Substitutions in a minibinder against a Lachnospiraceae YlxR domain

The starting design was a helical minibinder of 92 residues, modelled against a YlxR domain-containing protein from Lachnospiraceae. Every structure described here, and every gain, loss or tie, is a computed estimate rather than a measurement.

Target sequence: MAKKIPMRQCIGCGEMKSKKEMIRVLRTDEQGIILDATGRKNGRGAYICPDPECMRKARKSRGLDRAFKMPVPDEIYDSLTKEIEVFE

Starting binder: DFEEIERVVKRFGFSKEFREIIRLLRELYEKGGSEKDAEEIIRRIIKLIKKLSPAERKILLRIIKRVFKKKPFLIKMFHRIKRFLRRLKKNQ

Structure prediction before any mutation:
């Protein structure tokens, strides 16, 4: 059964994109909140474009707080933004 | 600088193919050497790129741009990789 790749909404910019075009933000037991470009790691996740501006928008809108159903400190958003910025 | 890139790649969930490409890029950047040696490394990178997701390819292009802009003799190799990535997007 040939299938189109599932679409998800970016928590930053709000655009619907294929999961393969985005990275995941995962809440894990061992490493806390991490970024995942493979889409294969276990854990609760949200999808975001691999652009620092989308993480900045998610911080403003509290997109991770809603996705994880818990408060996410600004320091975590800032850390994730800096990780994405390494590649700019 | 590769130390910062590698630290983030270690924490960040990337494929094994992506991680191997980063190692090859470091080899290319740090060793200097003949144009023939650089060509062989680039061919290996191109083979691995075929296995990456679109998100990984986008991130990789950014890394290559950042890394190769500091070494002019690698600029030709950056353009080869960029052209190959455009072909993959066009042929998907």
């Amino acid at each position: 059964m040939a299938k189109k790749i599932p679409m998800r909404q970016c928590i930053g910019c709000g655009e619907m994109k294929s999961k393969k075009e985005m990275i995941r933000v995962l809440r894990t037991d061992e490493q806390g909140i991490i970024l995942d470009a493979t889409g294969r790691k276990n854990g609760r996740g949200a999808y975001i474009c691999p652009d620092p501006e989308c993480m900045r928008k998610a911080r403003k809108s509290r997109g991770l707080d809603r996705a994880f159903k818990m408060p996410v400190p600004d320091e975590i958003y800032d850390s994730l933004t800096k990780e994405i910025e390494v590649f700019e | 600088d590769f130390e910062e890139i590698e630290r983030v790649v270690k924490r960040f969930g990337f494929s094994k193919e992506f991680r191997e490409i980063i190692r090859l890029l470091r080899e290319l950047y740090e060793k200097g050497g003949s144009e023939k040696d650089a060509e062989e490394i680039i061919r290996r990178i191109i083979k691995l790129i075929k296995k990456l997701s679109p998100a990984e390819r986008k991130i990789l292009l950014r890394i290559i741009k950042r890394v190769f802009k500091k070494k002019p003799f690698l600029i030709k190799m950056f353009h080869r990789i960029k052209r190959f990535l455009r072909r993959l997007k066009k042929n998907q």

The binder sat mainly on its first and fourth helices. From helix 1, E4, V8, V9 and R11 lay along the target helix bearing E83, V86 and F87. In the following loop, binder F12 covered target I23, L35, D36, A37 and F87, with F14 alongside, while G13 made backbone hydrogen bonds to target L35, A37 and T38. On helix 4, P54 and A55 met the target around K20 to M22, and I59, R62 and I63 closed over target F87. Binder K58 and R62 formed salt bridges with target D51, R62 also paired with target E88, and R66 bonded to the backbone of target V86.

Each step made substitutions in the binder, starting from the best design so far, the parent sequence.

Step 1. Set against the parent sequence, the R62->K, I63->V variant was indistinguishable in predicted binding. On helix 4, K62 kept the hydrogen bond to the target P50 backbone and the salt bridge with target E88, and V63 still rested on target F87. The salt bridges to target D51 disappeared, suggesting that they contributed little. The parent was kept.

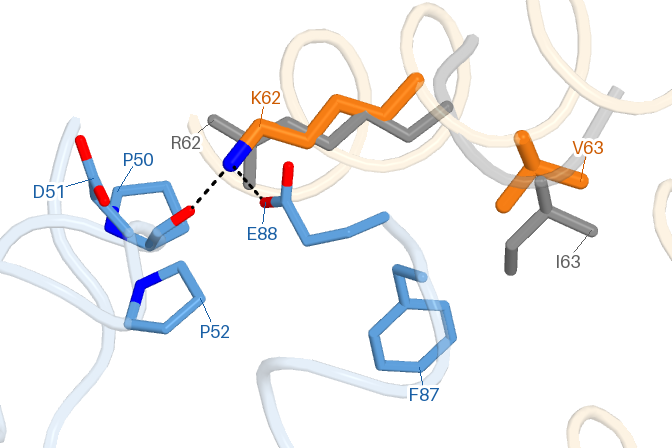
R62->K and I63->V near target P50, D51, F87 and E88, with old side chains in gray, new ones in orange and target residues in blue. These views use one predicted model apiece and draw its polar contacts as dashes; the description keeps to bonds found in a majority of the models.

Step 2. The predicted outcome of E4->R, P54->L, A55->R and E56->N for engagement of the target was a large loss. The variant could not be placed reliably and was dropped. Binder P54 and A55 had lain against target K20 and E21, so longer side chains may have crowded the start of helix 4, though no substitution could be singled out.

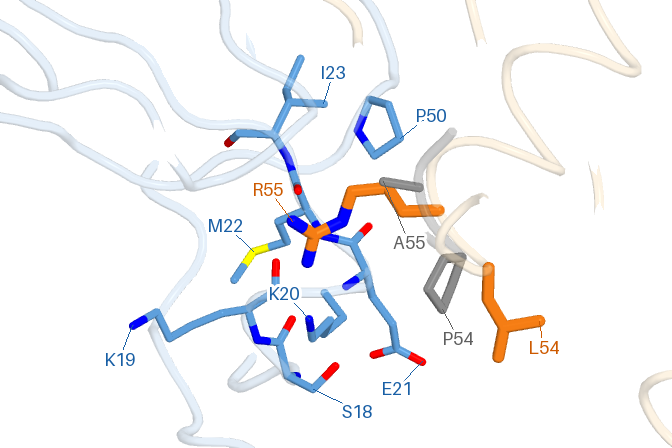
A55->R and P54->L overlaid on the parent's pose, near target K20, E21, M22 and P50.

Step 3. The computed effect of I63->L on binding was favorable. L63 still packed against target F87 and added a backbone hydrogen bond to it, while binder F18 also came into contact with that ring. Leucine branches farther from the backbone than isoleucine and suits a helix better, which may have let helix 4 settle around the phenylalanine. This variant became the parent sequence.

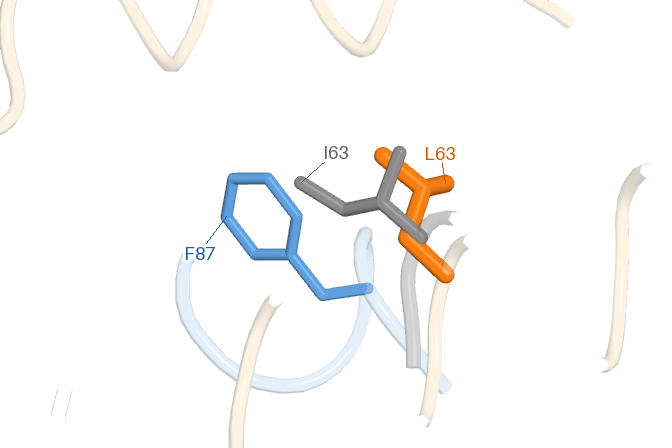
I63->L beside target F87.

Step 4. With E4->Q, F18->L, E56->Q and R66->F, predicted binding was far inferior to the parent's, and the variant was discarded. No dependable pose emerged. Binder R66 had hydrogen-bonded to the backbone of target V86 and E88, which a phenyl side chain cannot do, and F18 had touched target F87. Either change could have mattered.

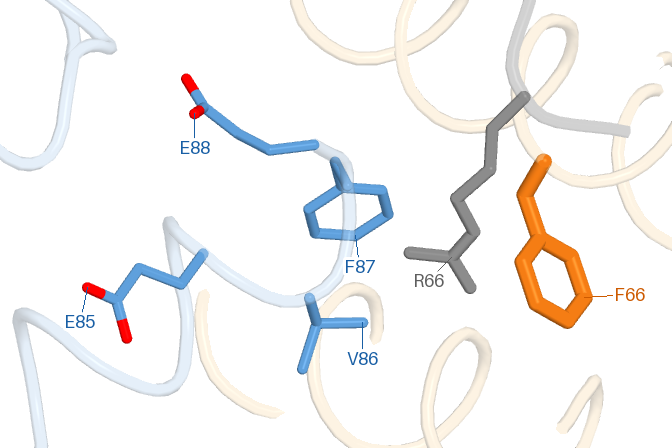
R66->F overlaid on the parent's pose, near target V86, F87 and E88.

Step 5. For I5->V, F12->M, I59->L and P72->E, the modelled outcome was essentially no change. M12 kept target L35 and reached E83, but gave up the ring's contacts with target I23, D36, A37 and F87. Binder V5 and L59 retained their predecessors' contacts, and position 72 had no lasting contact before or after. A flexible hydrophobic residue was apparently adequate at 12, but the parent stayed.

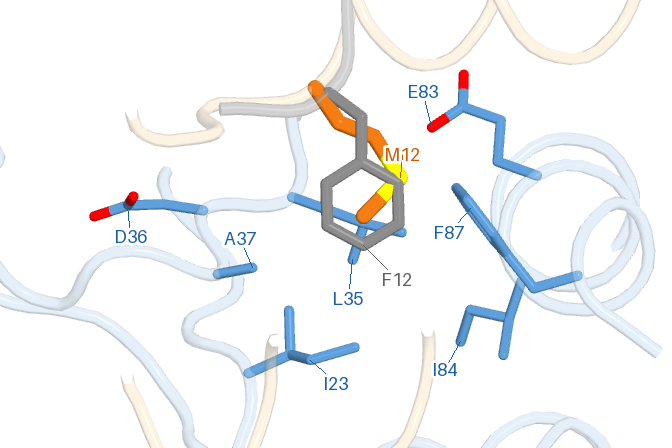
F12->M among target I23, L35, A37, E83 and F87.

Step 6. The predicted effect of P54->E and A55->W was strongly unfavorable. The model found no convincing placement, and neither was kept. Glutamate at binder position 54 would bring a negative charge near target E21, while a rigid indole at 55 may not fit where alanine had nestled against target E21 and M22.

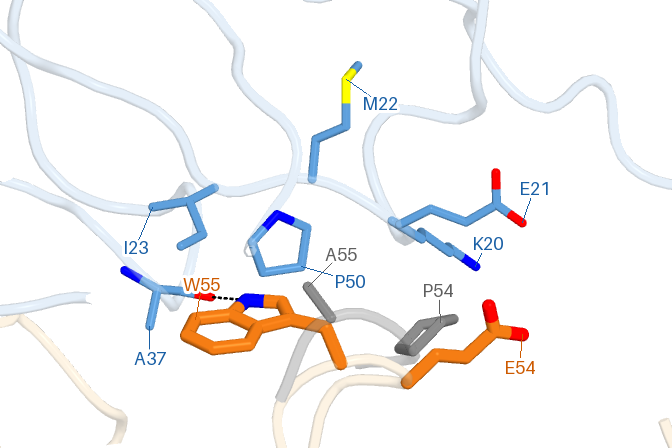
A55->W and P54->E near target K20, E21, M22 and P50.

Step 7. Compared with the parent sequence, the V8->H, A55->W variant was far inferior in computed binding. It too lacked a reliable pose and was set aside. Tryptophan at 55 was common to this step and the last, which cast suspicion on it. However, histidine also put a polar ring where binder V8 had packed against target E83, V86 and F87.

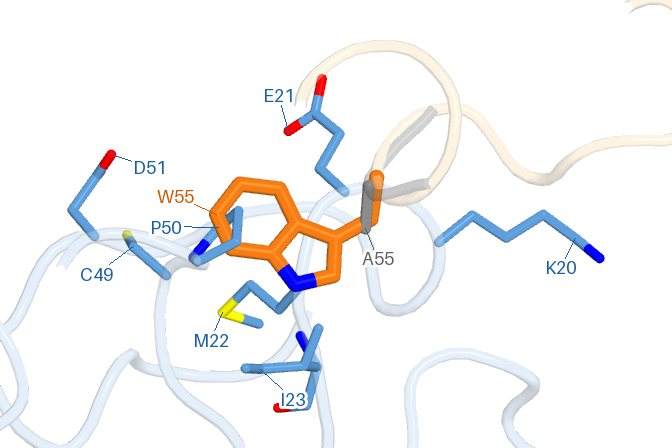
A55->W overlaid on the parent's pose, near target K20, E21, M22, I23 and P50.

Step 8. The expected outcome of E4->D, F12->A, E56->K and R66->Y was a large loss of binding. The complex could not be modelled with confidence, so the parent remained. Alanine would leave mostly empty the hydrophobic site that binder F12 had filled between target I23, L35 and F87. Removing the backbone bonds made by binder R66 was an equally plausible cause.

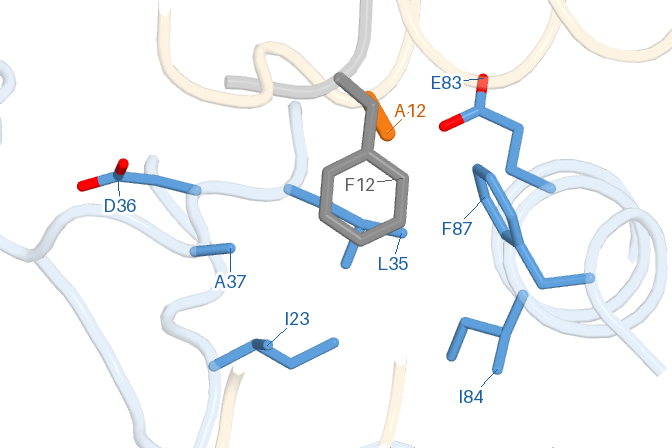
F12->A overlaid on the parent's pose, among target I23, L35, A37 and F87.

Step 9. F14->Y had a neutral predicted effect on binding. The ring stayed against target A37 and F87, and the tyrosine gained a hydrogen bond to target E83. Meanwhile binder R11 lost its bonds to the backbone of target Q31 and I33, and F12 left target I23, so the gain may simply have been offset. Phenylalanine was retained.

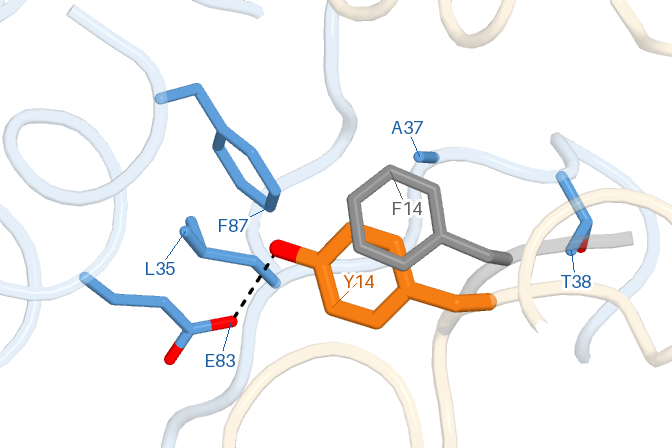
F14->Y near target A37, E83 and F87.

Step 10. Against the parent, the variant carrying E4->D, V8->L, V9->L and L63->S was inferior in modelled binding. L8 kept valine's contacts, but L9 no longer held target F87, S63 only grazed it, and D4 scarcely reached target V86. Thinner hydrophobic cover over this target helix was a likely explanation, and none of the four was carried forward.

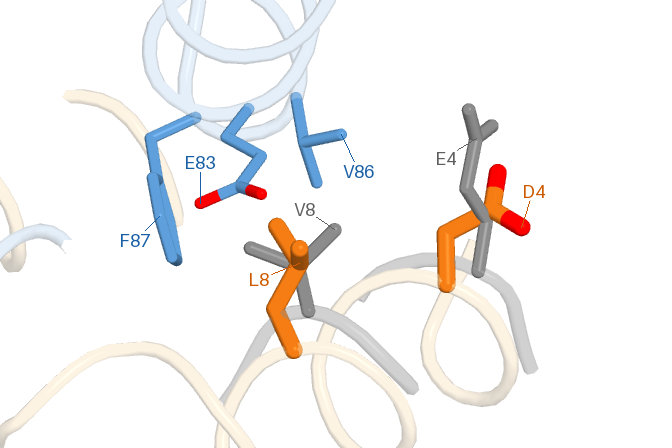
V8->L and E4->D beside target E83, V86 and F87.

Step 11. The predicted outcome of G13->N and S53->E was an improvement in engagement. N13 preserved glycine's backbone bonds to target L35 and A37, added hydrogen bonds to target D36 and T38, and lay against K41. Binder S53 had hardly met the target, whereas E53 reached target T38 and formed a salt bridge with R40. Both loop substitutions supplied partners for a polar stretch of the target, so the credit could not be divided. The salt bridges to target D51 were lost. This became the parent sequence.

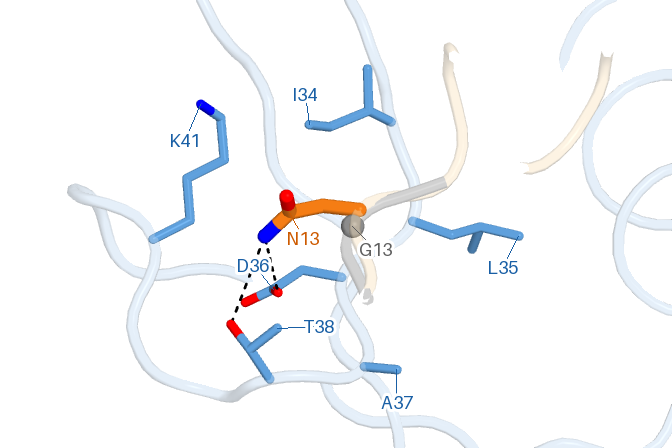
G13->N beside target L35, D36, A37, T38 and K41.

Step 12. The combined effect of A55->M, I59->L, K65->R and L74->G on computed binding was favorable. M55 gave up alanine's backbone bond to target K20, kept target E21 and M22, and extended to I23, A37 and P50. A flexible, uncharged chain could plausibly follow this surface where tryptophan or arginine might not. Binder L59 kept target F87 but left P50, R62 lost its salt bridge with target E88, and positions 65 and 74 made no persistent contact. Methionine was the likeliest contributor, though it was not tested alone. All four entered the parent sequence.

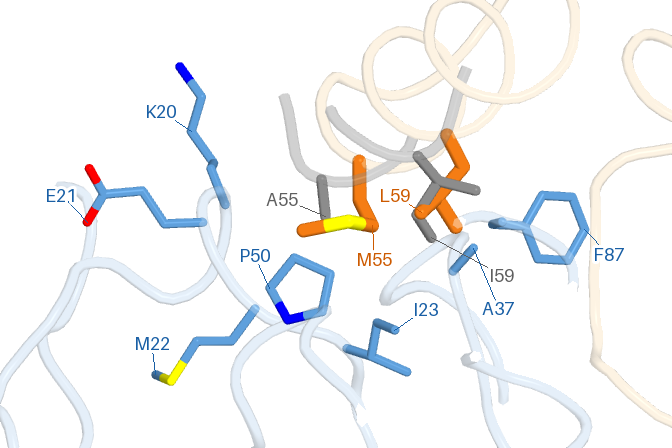
A55->M and I59->L near target M22, I23, A37, P50 and F87.

Step 13. The E53->D variant was indistinguishable from the parent in predicted binding. The shorter side chain no longer packed along target R40, but still formed the salt bridge and touched target T38. The charge therefore seemed to matter more than the length. Glutamate stayed.

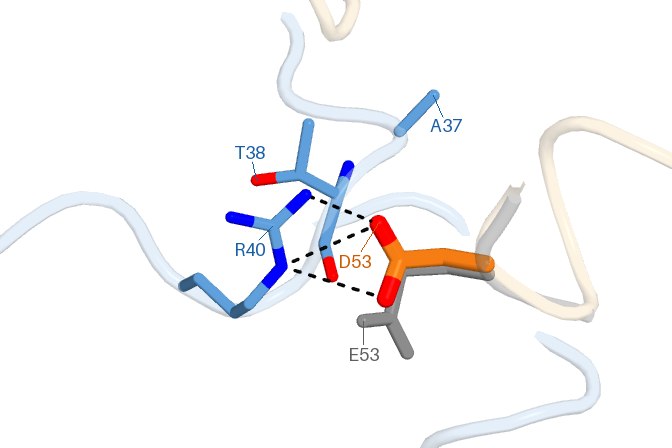
E53->D beside target T38 and R40.

Step 14. For I5->L, N13->I, F14->G and E53->L, the modelled outcome was a large loss. No trustworthy pose was obtained, and the parent was kept. These substitutions removed the polar side chains facing target D36, T38 and R40, along with the ring that lay on target A37 and F87, leaving several possible causes.

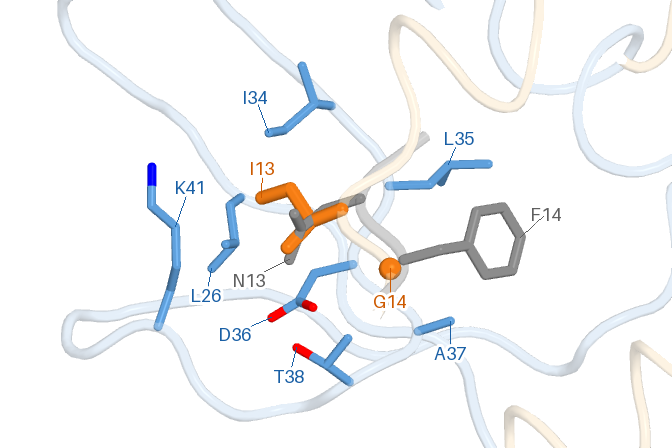
N13->I and F14->G near target L35, D36, A37, T38 and K41.

Step 15. The expected effect of E4->Y, I5->A, L59->M and R62->I on binding was strongly unfavorable. Binder Y4 still touched target V86, A5 lost its slight contact there, and M59 and I62 both packed against target V86 and F87. However, the hydrogen bond from position 62 to the target P50 backbone was gone, and binder F12 left target D36 and A37. Extra hydrophobic contact apparently did not replace these anchors, and the variant was dropped.

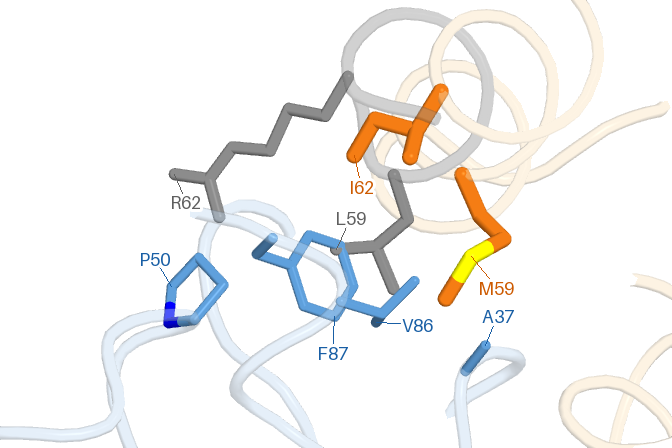
R62->I and L59->M near target P50, V86 and F87.

Step 16. Set against the current parent sequence, F14->Y was far inferior in predicted binding. Y14 packed against target A37 and F87 as before, but lacked the hydrogen bond to target E83 seen in step 9, and binder F12 shifted from target D36 toward E83. An unpaired hydroxyl may have been costly, although these small changes hardly explained so large a drop. The same substitution had been neutral before steps 11 and 12, so its effect appeared to depend on the surrounding sequence. F14 was kept.

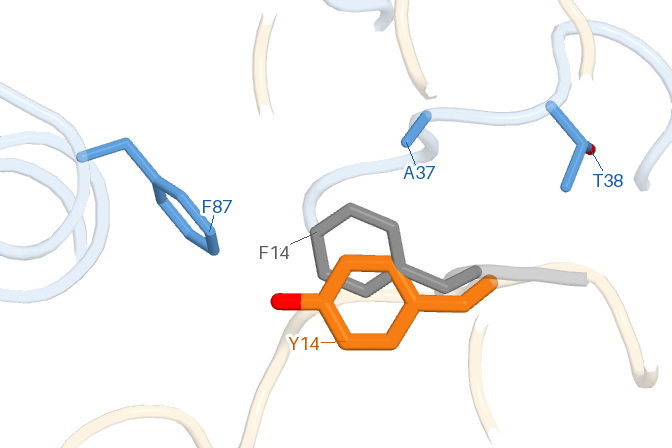
F14->Y beside target A37, T38 and F87.

Step 17. The computed outcome of I5->V and F12->M was no appreciable change. M12 contacted target L35, E83 and F87 while giving up I23, D36 and A37, and V5 only brushed target V86, as isoleucine had. As in step 5, methionine seemed a workable substitute for the ring, and the parent stood.

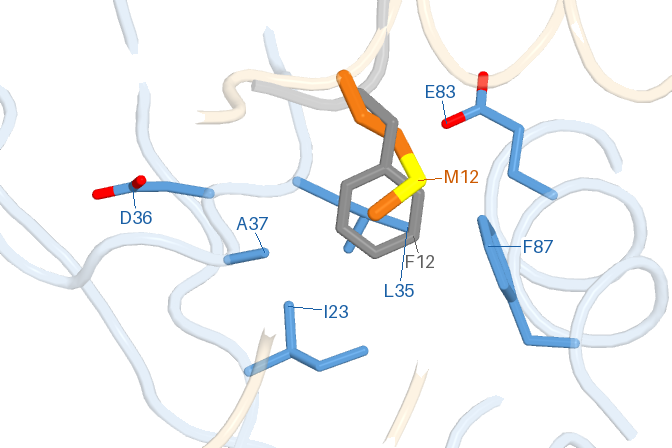
F12->M among target I23, L35, A37, E83 and F87.

Step 18. I5->V with N91->Q had a neutral predicted effect on binding. Binder position 5 remained at the margin of target V86, and position 91, on helix 5, had no stable contact with either side chain. Conservative changes at such peripheral sites would be expected to matter little, and neither was adopted.

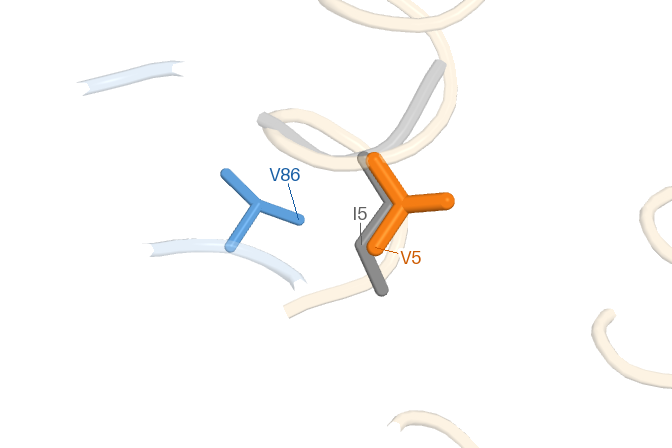
I5->V beside target V86.

The best design overall came from step 12 and carried G13->N, S53->E, A55->M, I59->L, I63->L, K65->R and L74->G. Its interface was modelled with confidence, and its predicted binding was far better than that of the starting design.

Final binder: DFEEIERVVKRFNFSKEFREIIRLLRELYEKGGSEKDAEEIIRRIIKLIKKLEPMERKLLLRLIRRVFKKKPFGIKMFHRIKRFLRRLKKNQ

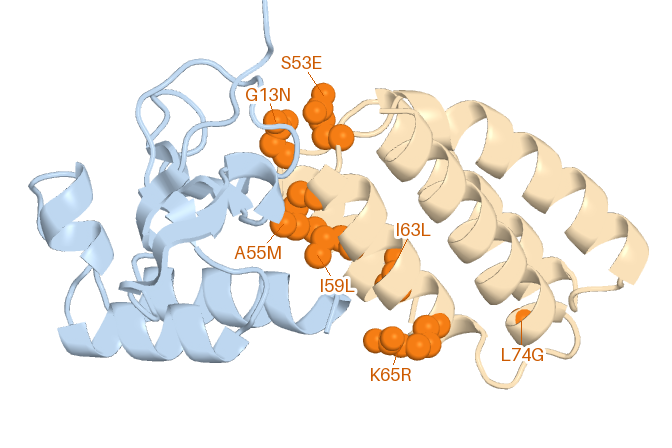
The final complex, with the target in pale blue, the binder in pale orange and the side chains that differ from the start as orange spheres.

The predictions favored a hydrophobic collar around target F87, built from binder F12, F14, F18, L59 and L63, with V8 on neighbouring target V86. Leucine at 63 was the one substitution shown to help on its own. Position 12 accepted phenylalanine or methionine, whereas 14 was safest as phenylalanine. At 55, methionine reaching toward target I23, A37 and P50 was part of an improved design.

Around this core, the models favored matched polar groups: asparagine at binder position 13 for target D36 and T38, either acid at 53 for target R40, and arginines at 62 and 66 for the backbone of target P50 and V86, with lysine tolerated at 62. Salt bridges to target D51 and E88 appeared dispensable.

The predictions argued against tyrosine at binder position 14 in the final background. More tentatively, since these substitutions came in groups, they disfavored very small residues at 12, 14 or 63, tryptophan or arginine at 55, replacing P54, and hydrophobic or aromatic side chains at 13, 53, 62 or 66.